# Mutating a minibinder against MraZ

The target was the transcriptional regulator MraZ from Bacteroidota, or possibly one domain of it. The binding site spanned several helices, a few strand positions and the connecting loops, mixing hydrophobic side chains with polar and charged ones.

Target sequence: MNSLIGTYECKVDTKGRLMLPSSLKKQMLPTLEEGFVLKRSVFQPCLELYPMSQWNLLMDKMNGLNRFIKKNNDFIRKFSAGVRVIEVDTNGRLLIPKDLIGFAGIEKEIVVSSAINIVEIWNKDKYESVISDSEGFSELAEDVMGNDNDQ

Starting minibinder, 75 residues in four helices: LWDFFRNVLPPETIERIIRRFREESGAGDRPLSSAYYRALLRAFFFVWRSGDDSPENIRRIIRALLEQLEEARSQ

Structure prediction before any mutation:
């Protein structure tokens, strides 16, 4: 229903702390008290920040999956790996845990981007590289879309 | 990831998402770039999460993801 939208350049200090952009903080204000989940993205080399209410809705969907189906179990395992519960203070400040800094290659320059209630946190150089998308273009698309119509 | 979404979404829903995605992105029949392909996978995820495969919701999700991607590319 509600969508968080925006892409912003930000900075992270040497301890891994960042301030969410004020525009995004204003959009998130009703959810700041709930707590948040920060995790690795399974789609992209970035971190995802979920308000707890959005995380709980997603977990309800996950709990409805048949665990005896290998594809479901594999997805659940991948999606749930490295999940960290964190707090975002009333100023919009948060601390990125070390293992997540390592996963996403978080450095001083970052991009914070959001669509559809999920906030993404990216290394700026990786963000620009991924968006330019010159590598692997046909390899990834051919696996799903195929030039000759997968069965 | 694709195998998972093919398992949990009805085939007709997948076809509707792909068709709308190609329309909104302007790709037509051309292969998608890696960035657009990842956006398509995220579209499957968000439609699945919502439990709502109506044309309106599919369009809303796809437009949001493409706007995010195109904003980044315009910089």
């Amino acid at each position: 229903m509600n969508s968080l939208i925006g892409t912003y350049e930000c900075k992270v200090d040497t301890k891994g702390r960042l301030m969410l952009p004020s525009s995004l903080k204003k959009q998130m204000l009703p959810t700041l008290e709930e707590g948040f989940v920060l995790k690795r993205s399974v789609f992209q080399p970035c971190l995802e920040l979920y308000p707890m209410s959005q995380w709980n809705l997603l977990m309800d969907k996950m709990n409805g999956l048949n665990r005896f189906i290998k594809k479901n179990n594999d997805f659940i395992r991948k999606f749930s790996a490295g999940v960290r519960v964190i707090e975002v203070d009333t100023n919009g400040r948060l601390l990125i845990p070390k293992d997540l800094i390592g996963f996403a290659g978080i450095e001083k320059e970052i991009v914070v981007s959001s669509a559809i209630n999920i906030v993404e946190i990216w290394n700026k150089d990786k963000y620009e590289s991924v968006i330019s998308d010159s590598e692997g273009f046909s390899e990834l698309a051919e696996d799903v879309m195929g030039n000759d119509n997968d069965q | 990831l694709w195998d998972f979404f093919r398992n949990v979404l009805p085939p007709e829903t997948i076809e509707r998402i792909i068709r709308r995605f190609r329309e909104e992105s302007g790709a037509g029949d051309r292969p998608l770039s890696s960035a657009y392909y990842r956006a398509l996978l995220r579209a499957f995820f968000f439609v699945w999460r919502s439990g709502d495969d109506s044309p309106e919701n599919i369009r809303r999700i796809i437009r949001a993801l493409l706007e995010q991607l195109e904003e980044a590319r315009s910089q």

All structures and binding effects here were computed, and none was measured in an experiment. Each step mutated the best design up to that point, called the parent.

## Step 1: L32H

With L32H applied in the loop before helix 3, predicted binding was maintained. The leucine had rested against target M145, whereas the histidine lay against target F137. One contact apparently stood in for the other, and the parent was kept.

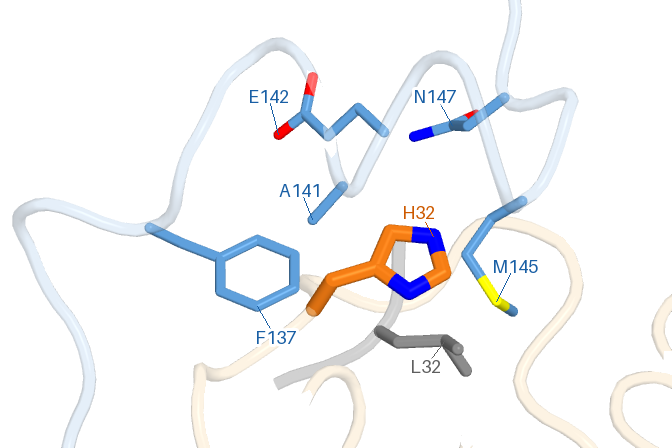
L32H near target F137 and M145, with the old side chain in gray, the new one in orange and target residues in blue. Dashes in these pictures mark polar contacts in a single prediction; the discussion ignores those that don't recur across predictions.

## Step 2: N7S and S34P

When N7S in helix 1 and S34P in helix 3 were made, the binder was predicted to bind about equally well. Serine 7 stayed against target K71 but lacked the asparagine's hydrogen bond to N72. Proline 34 exchanged a hydrogen bond to the target's E135 backbone for contact with D133 and F137. Neither bond seemed essential, and the parent stayed.

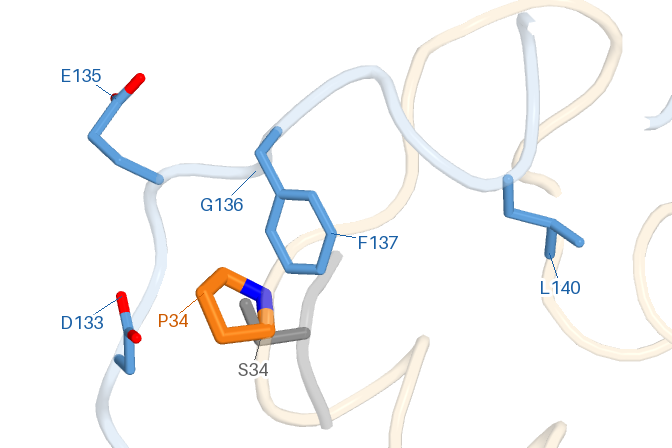
S34P beside target D133, E135 and F137.

## Step 3: F4V and R42Q

For the F4V and R42Q variant, expected binding was far weaker than the parent's. In helix 1, F4 had nestled among target L65, N72 and F75, while R42 in helix 3 had touched target F43 and formed a salt bridge with E120. The variant could not be placed reliably on the target, so its contacts were unknown and neither mutation could be blamed alone.

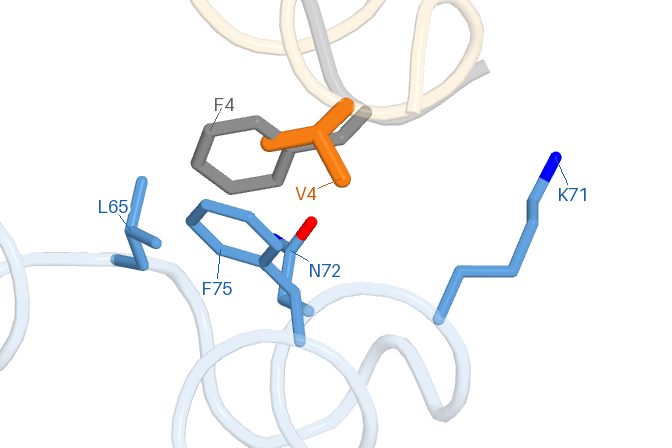
F4V with target L65, N72 and F75.

## Step 4: S33K and W48Q

The binder with S33K and W48Q fell far short of the parent in predicted binding. Loop residue S33 had touched target F137, and W48 in helix 3 had covered target K61, M62 and L65. Taking a large ring off that mostly nonpolar surface was a plausible cause, but there was no trustworthy model of the complex, and S33K may have contributed.

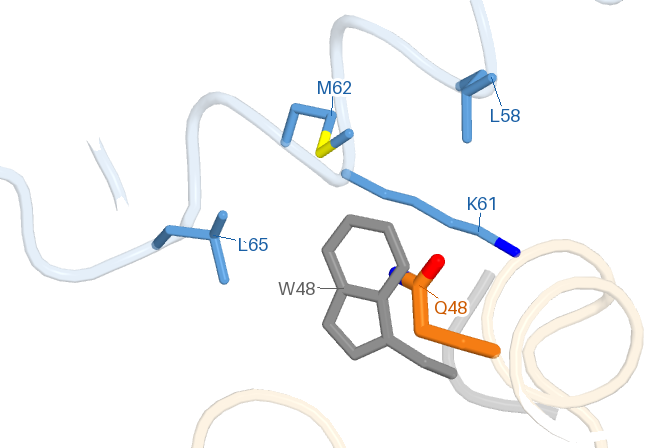
W48Q with target K61, M62 and L65.

## Step 5: W48D and R49M

Relative to the parent, W48D and R49M in helix 3 were predicted to disfavor complex formation. Aspartate 48 kept the backbone hydrogen bond to target K61 and added a salt bridge to it, but let go of M62 and L65. Methionine 49 retained target L58 and reached K61, losing the arginine's hydrogen bond to the I116 backbone. The new charge pair apparently could not repay these losses.

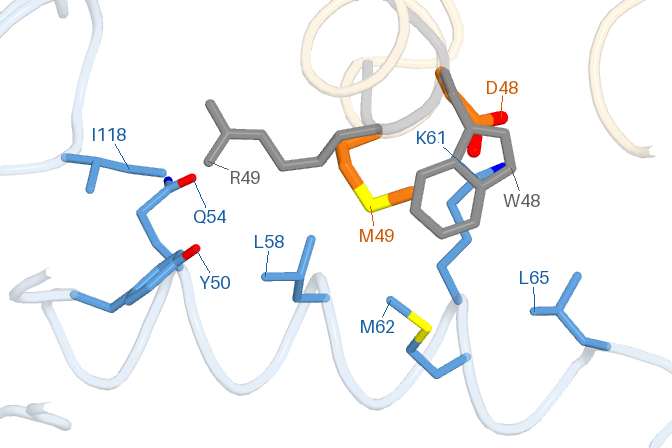
W48D and R49M near target L58, K61, M62 and L65.

## Step 6: F4S and A35L

With F4S and A35L applied, predicted binding was greatly reduced. Serine removed the ring that had met target L65, N72 and F75, while leucine added bulk early in helix 3, where alanine had touched target I131. Either a cavity or crowding could have been responsible, but the binder's placement was too uncertain to tell.

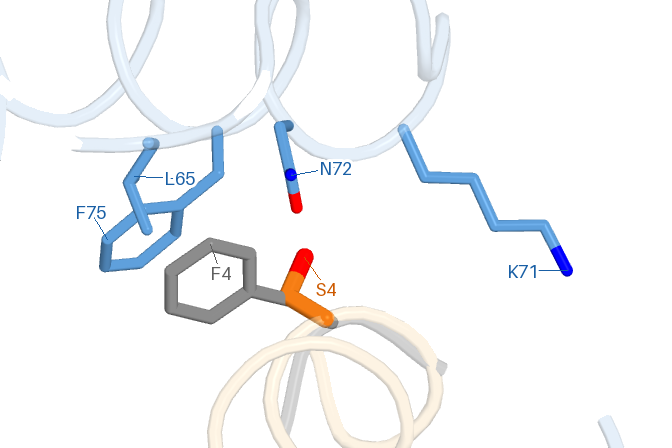
F4S with target L65, N72 and F75.

## Step 7: L32F and S34Y

When L32F and S34Y were made around the start of helix 3, the binder was expected to bind about as well as before. Phenylalanine 32 only grazed target G136 and the leucine's old partner, M145. Tyrosine 34 lay along target G136, F137 and S138, hydrogen bonding to the backbone of F137 instead of E135. The broader contact with this loop brought no evident benefit, and the parent was retained.

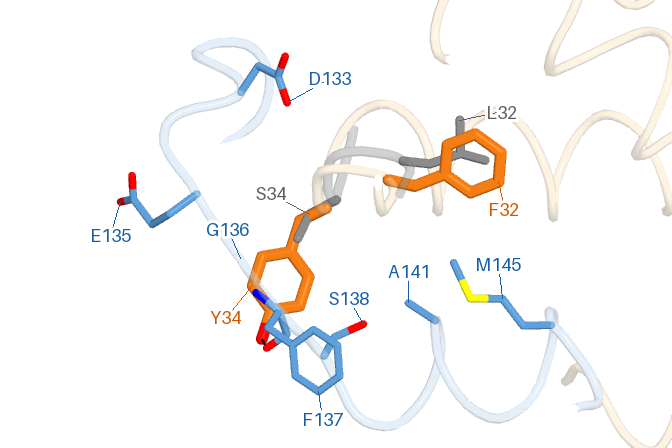
L32F and S34Y near target G136, F137, S138 and M145.

## Step 8: F4G

For the F4G variant, predicted binding was weaker than the parent's. Glycine held none of the phenylalanine's contacts with target L65, N72 and F75. Binder F5 picked up target F75 and binder V8 reached target L65, but this did not make up the difference. As a lone mutation, it showed that F4 mattered, probably by burying nonpolar surface, although glycine may also have loosened helix 1.

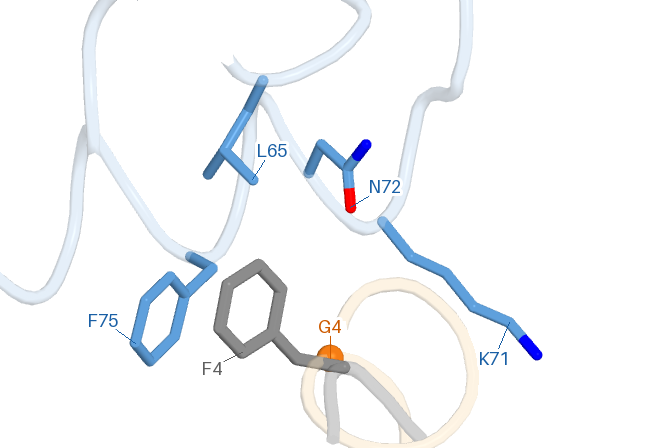
F4G with target L65, N72 and F75.

## Step 9: R49W

The binder with R49W was predicted to outbind the parent. The arginine, late in helix 3, had touched target L58 and hydrogen bonded to the I116 backbone. Tryptophan gave up that bond, kept L58 and also reached target Y50, Q54, N117 and I118. Its broad, rigid ring probably filled this partly hydrophobic patch better than a flexible, charged chain. This variant became the parent.

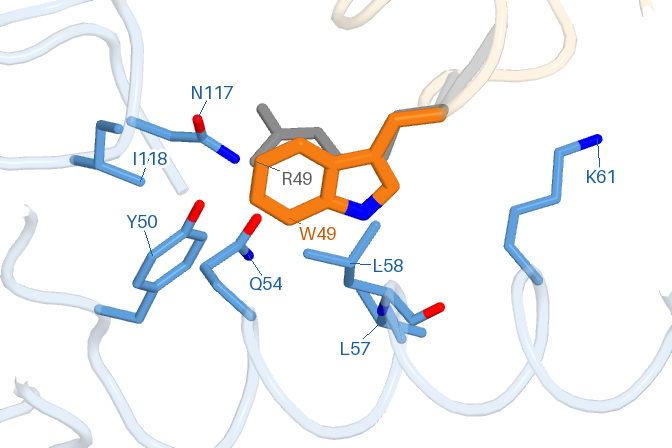
R49W among target Y50, Q54, L58, N117 and I118.

## Step 10: R42Q

Relative to the new parent, R42Q left predicted complex formation essentially unaffected. Glutamine stayed against target F43 and hydrogen bonded to both Q44 and E120, where arginine had touched Q44 and formed a salt bridge with E120. The neutral bonds seemed to substitute for the charge pair here, but the mutation was not carried forward.

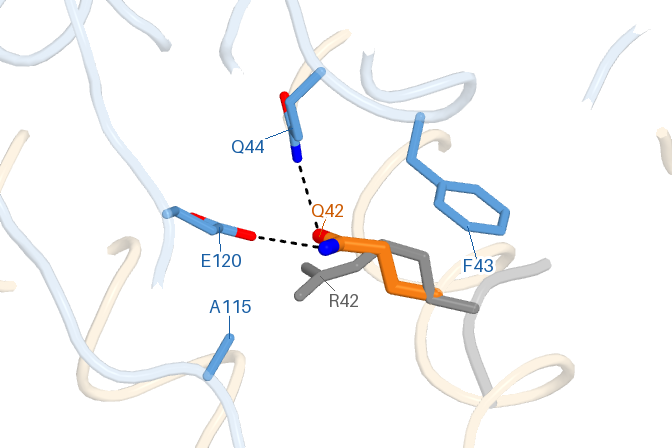
R42Q with target F43, Q44 and E120.

## Step 11: R20E and R73A

With R20E and R73A applied, modelled binding held about level. Position 20 in helix 2 had no lasting contact with the target before or after, and R73 in helix 4 had only brushed target I131, a contact alanine lacked. Both arginines appeared peripheral, and the parent was unchanged.

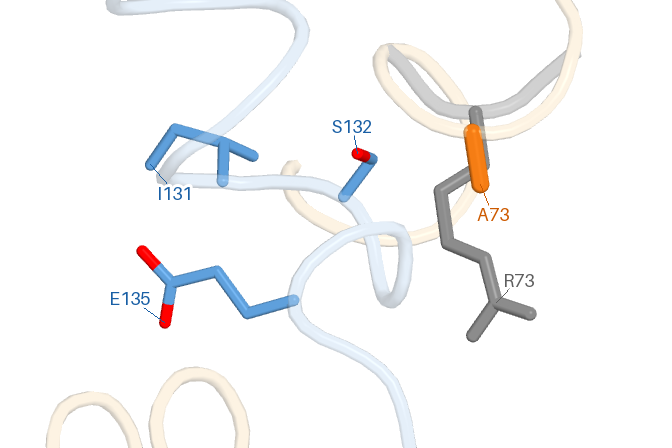
R73A near target I131, S132 and E135.

## Step 12: Q68R

When Q68R was made in helix 4, the binder was predicted to bind about equally well. Glutamine had touched target A115 and hydrogen bonded to S113, E120 and the S114 backbone. Arginine replaced that network with a salt bridge to target E120. The trade looked roughly even, so the parent kept its glutamine.

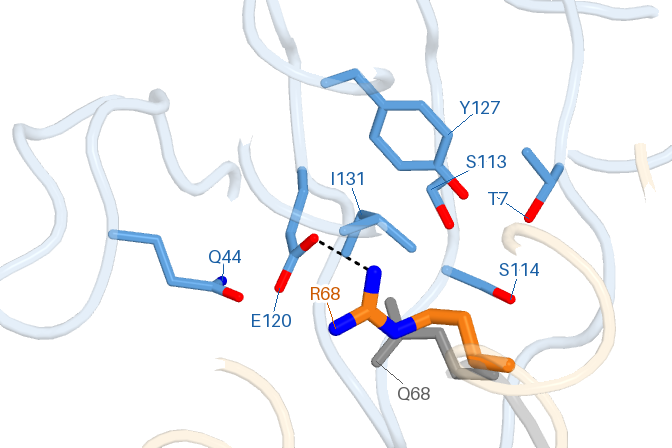
Q68R with target S113, S114 and E120.

## Step 13: R42Y and L69A

For the R42Y and L69A variant, expected binding was weaker than the parent's. Tyrosine 42 stayed against target F43 and hydrogen bonded to target S41, Q44 and E48, but no longer engaged E120. In helix 4, alanine 69 lost the leucine's contact with target I131. Either loss might have outweighed the new hydrogen bonds, and the pair was dropped.

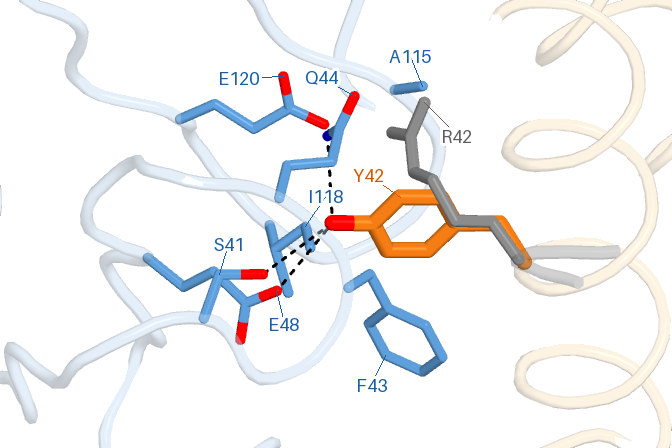
R42Y among target S41, F43, Q44, E48 and E120.

## Step 14: F46I and W48E

The binder with F46I and W48E was predicted to underperform the parent by a wide margin, and no dependable bound arrangement emerged. In helix 3, F46 had met target A115, I116 and I118, and W48 had covered target K61, M62 and L65. Every variant that replaced W48 fared worse, suggesting a need for its ring, though each carried a second mutation.

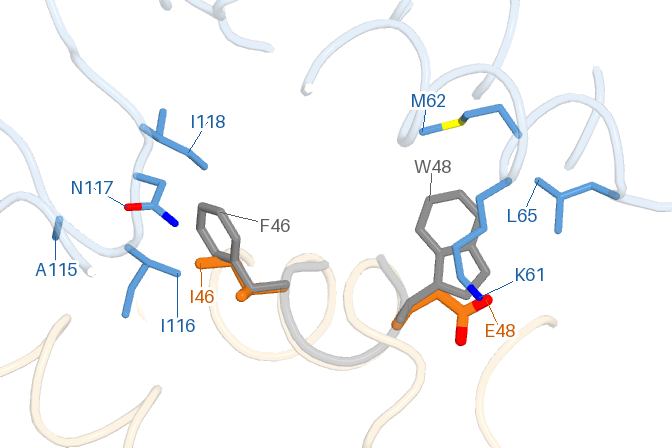
F46I and W48E near target K61, M62, L65, I116 and I118.

## Step 15: F5V and R30F

Relative to the parent, F5V and R30F disfavored complex formation in the prediction. In helix 1, valine 5 lost the phenylalanine's contact with target F43. Binder L41 also lost F43, and binder L1 lost target V42. Loop position 30, previously unengaged, now reached target A141 and M145, but that gain apparently did not offset the disruption around F43.

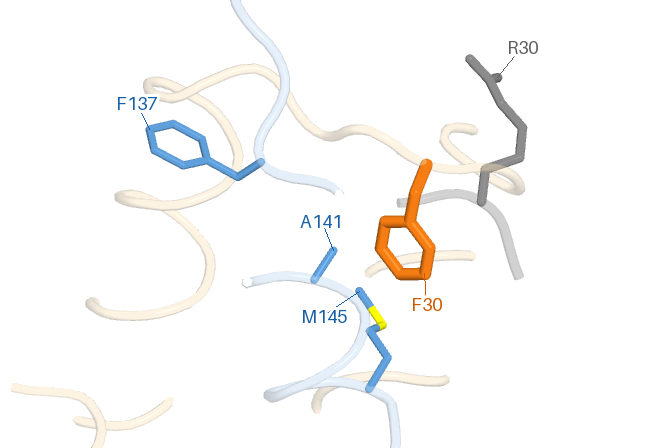
R30F with target F137, A141 and M145.

## Step 16: S34R and F46H

With S34R and F46H applied in helix 3, predicted binding was enhanced. Serine 34 had made only a backbone hydrogen bond to target G136. Arginine shifted that bond to target E135, lay against D133 and F137, and formed a salt bridge with D133. Histidine 46 kept target I116 and I118 but lost A115. A positive charge beside an acidic loop was the likelier explanation, though neither mutation was tried alone. Both were carried forward.

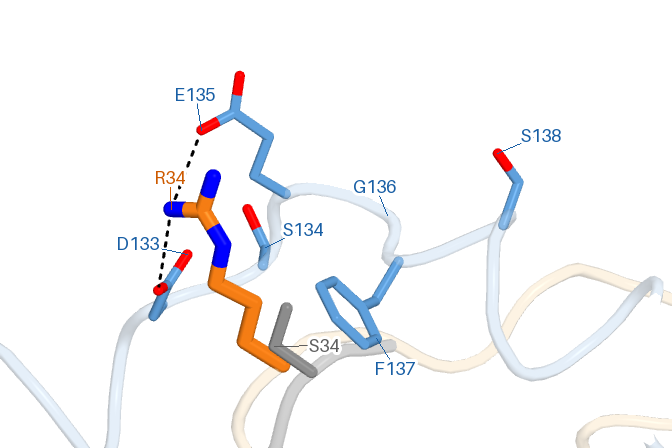
S34R beside target D133, E135 and F137.

## Step 17: R42Q

When R42Q was made in this parent, the binder was predicted to bind worse. Glutamine again kept target F43 and turned the E120 salt bridge into a hydrogen bond. Unlike in step 10, it made no bond to target Q44, and binder R73 lost its packing against target I131. The missing Q44 bond may explain why a previously tolerated mutation now carried a cost.

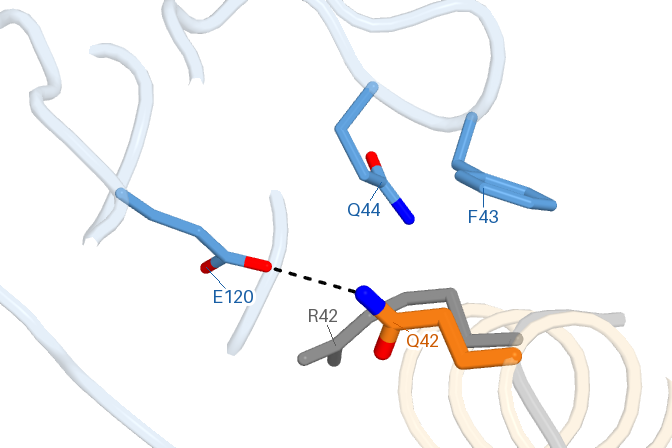
R42Q beside target F43, Q44 and E120.

## The final design and what MraZ wanted

The best design came from step 16 and carried S34R, F46H and R49W. Its predicted binding was far better than the starting design's, and its interface was modelled with confidence.

Final sequence: LWDFFRNVLPPETIERIIRRFREESGAGDRPLSRAYYRALLRAFFHVWWSGDDSPENIRRIIRALLEQLEEARSQ

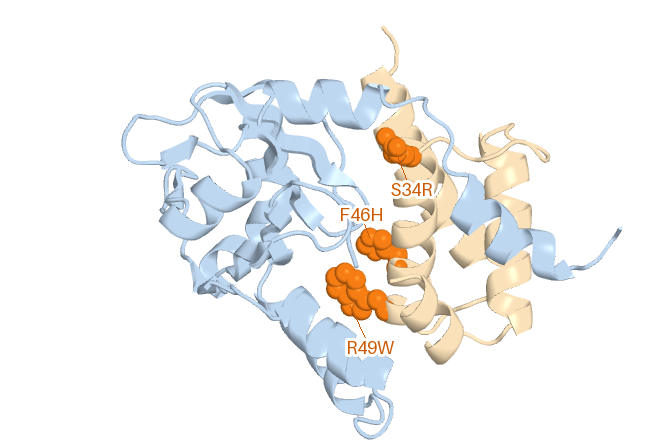
The final complex, with the target in pale blue, the binder in pale orange and the side chains from S34R, F46H and R49W as orange spheres.

The predictions favored an aromatic core on binder helices 1 and 3. The clearest evidence was for phenylalanine at 4, against target L65 and F75, and tryptophan at 49, against target Y50, L58 and I118. Paired mutations also supported tryptophan at 48 and phenylalanine at 5. Binder F45, never mutated, spanned target F43, L58, F75 and F79, while helix 4 laid nonpolar side chains over target I116 and I131.

Around that core, the predictions favored partners for the target's acidic residues: arginine at 42 and glutamine or arginine at 68 for E120, and arginine at 34 for D133, the last tested only alongside histidine at 46. Binder positions 7, 20, 32 and 73 tolerated the changes tried. The predictions argued against shrinking F4 or F5, making W48 polar or acidic, and combining R42Y with L69A, even when new contacts appeared in return.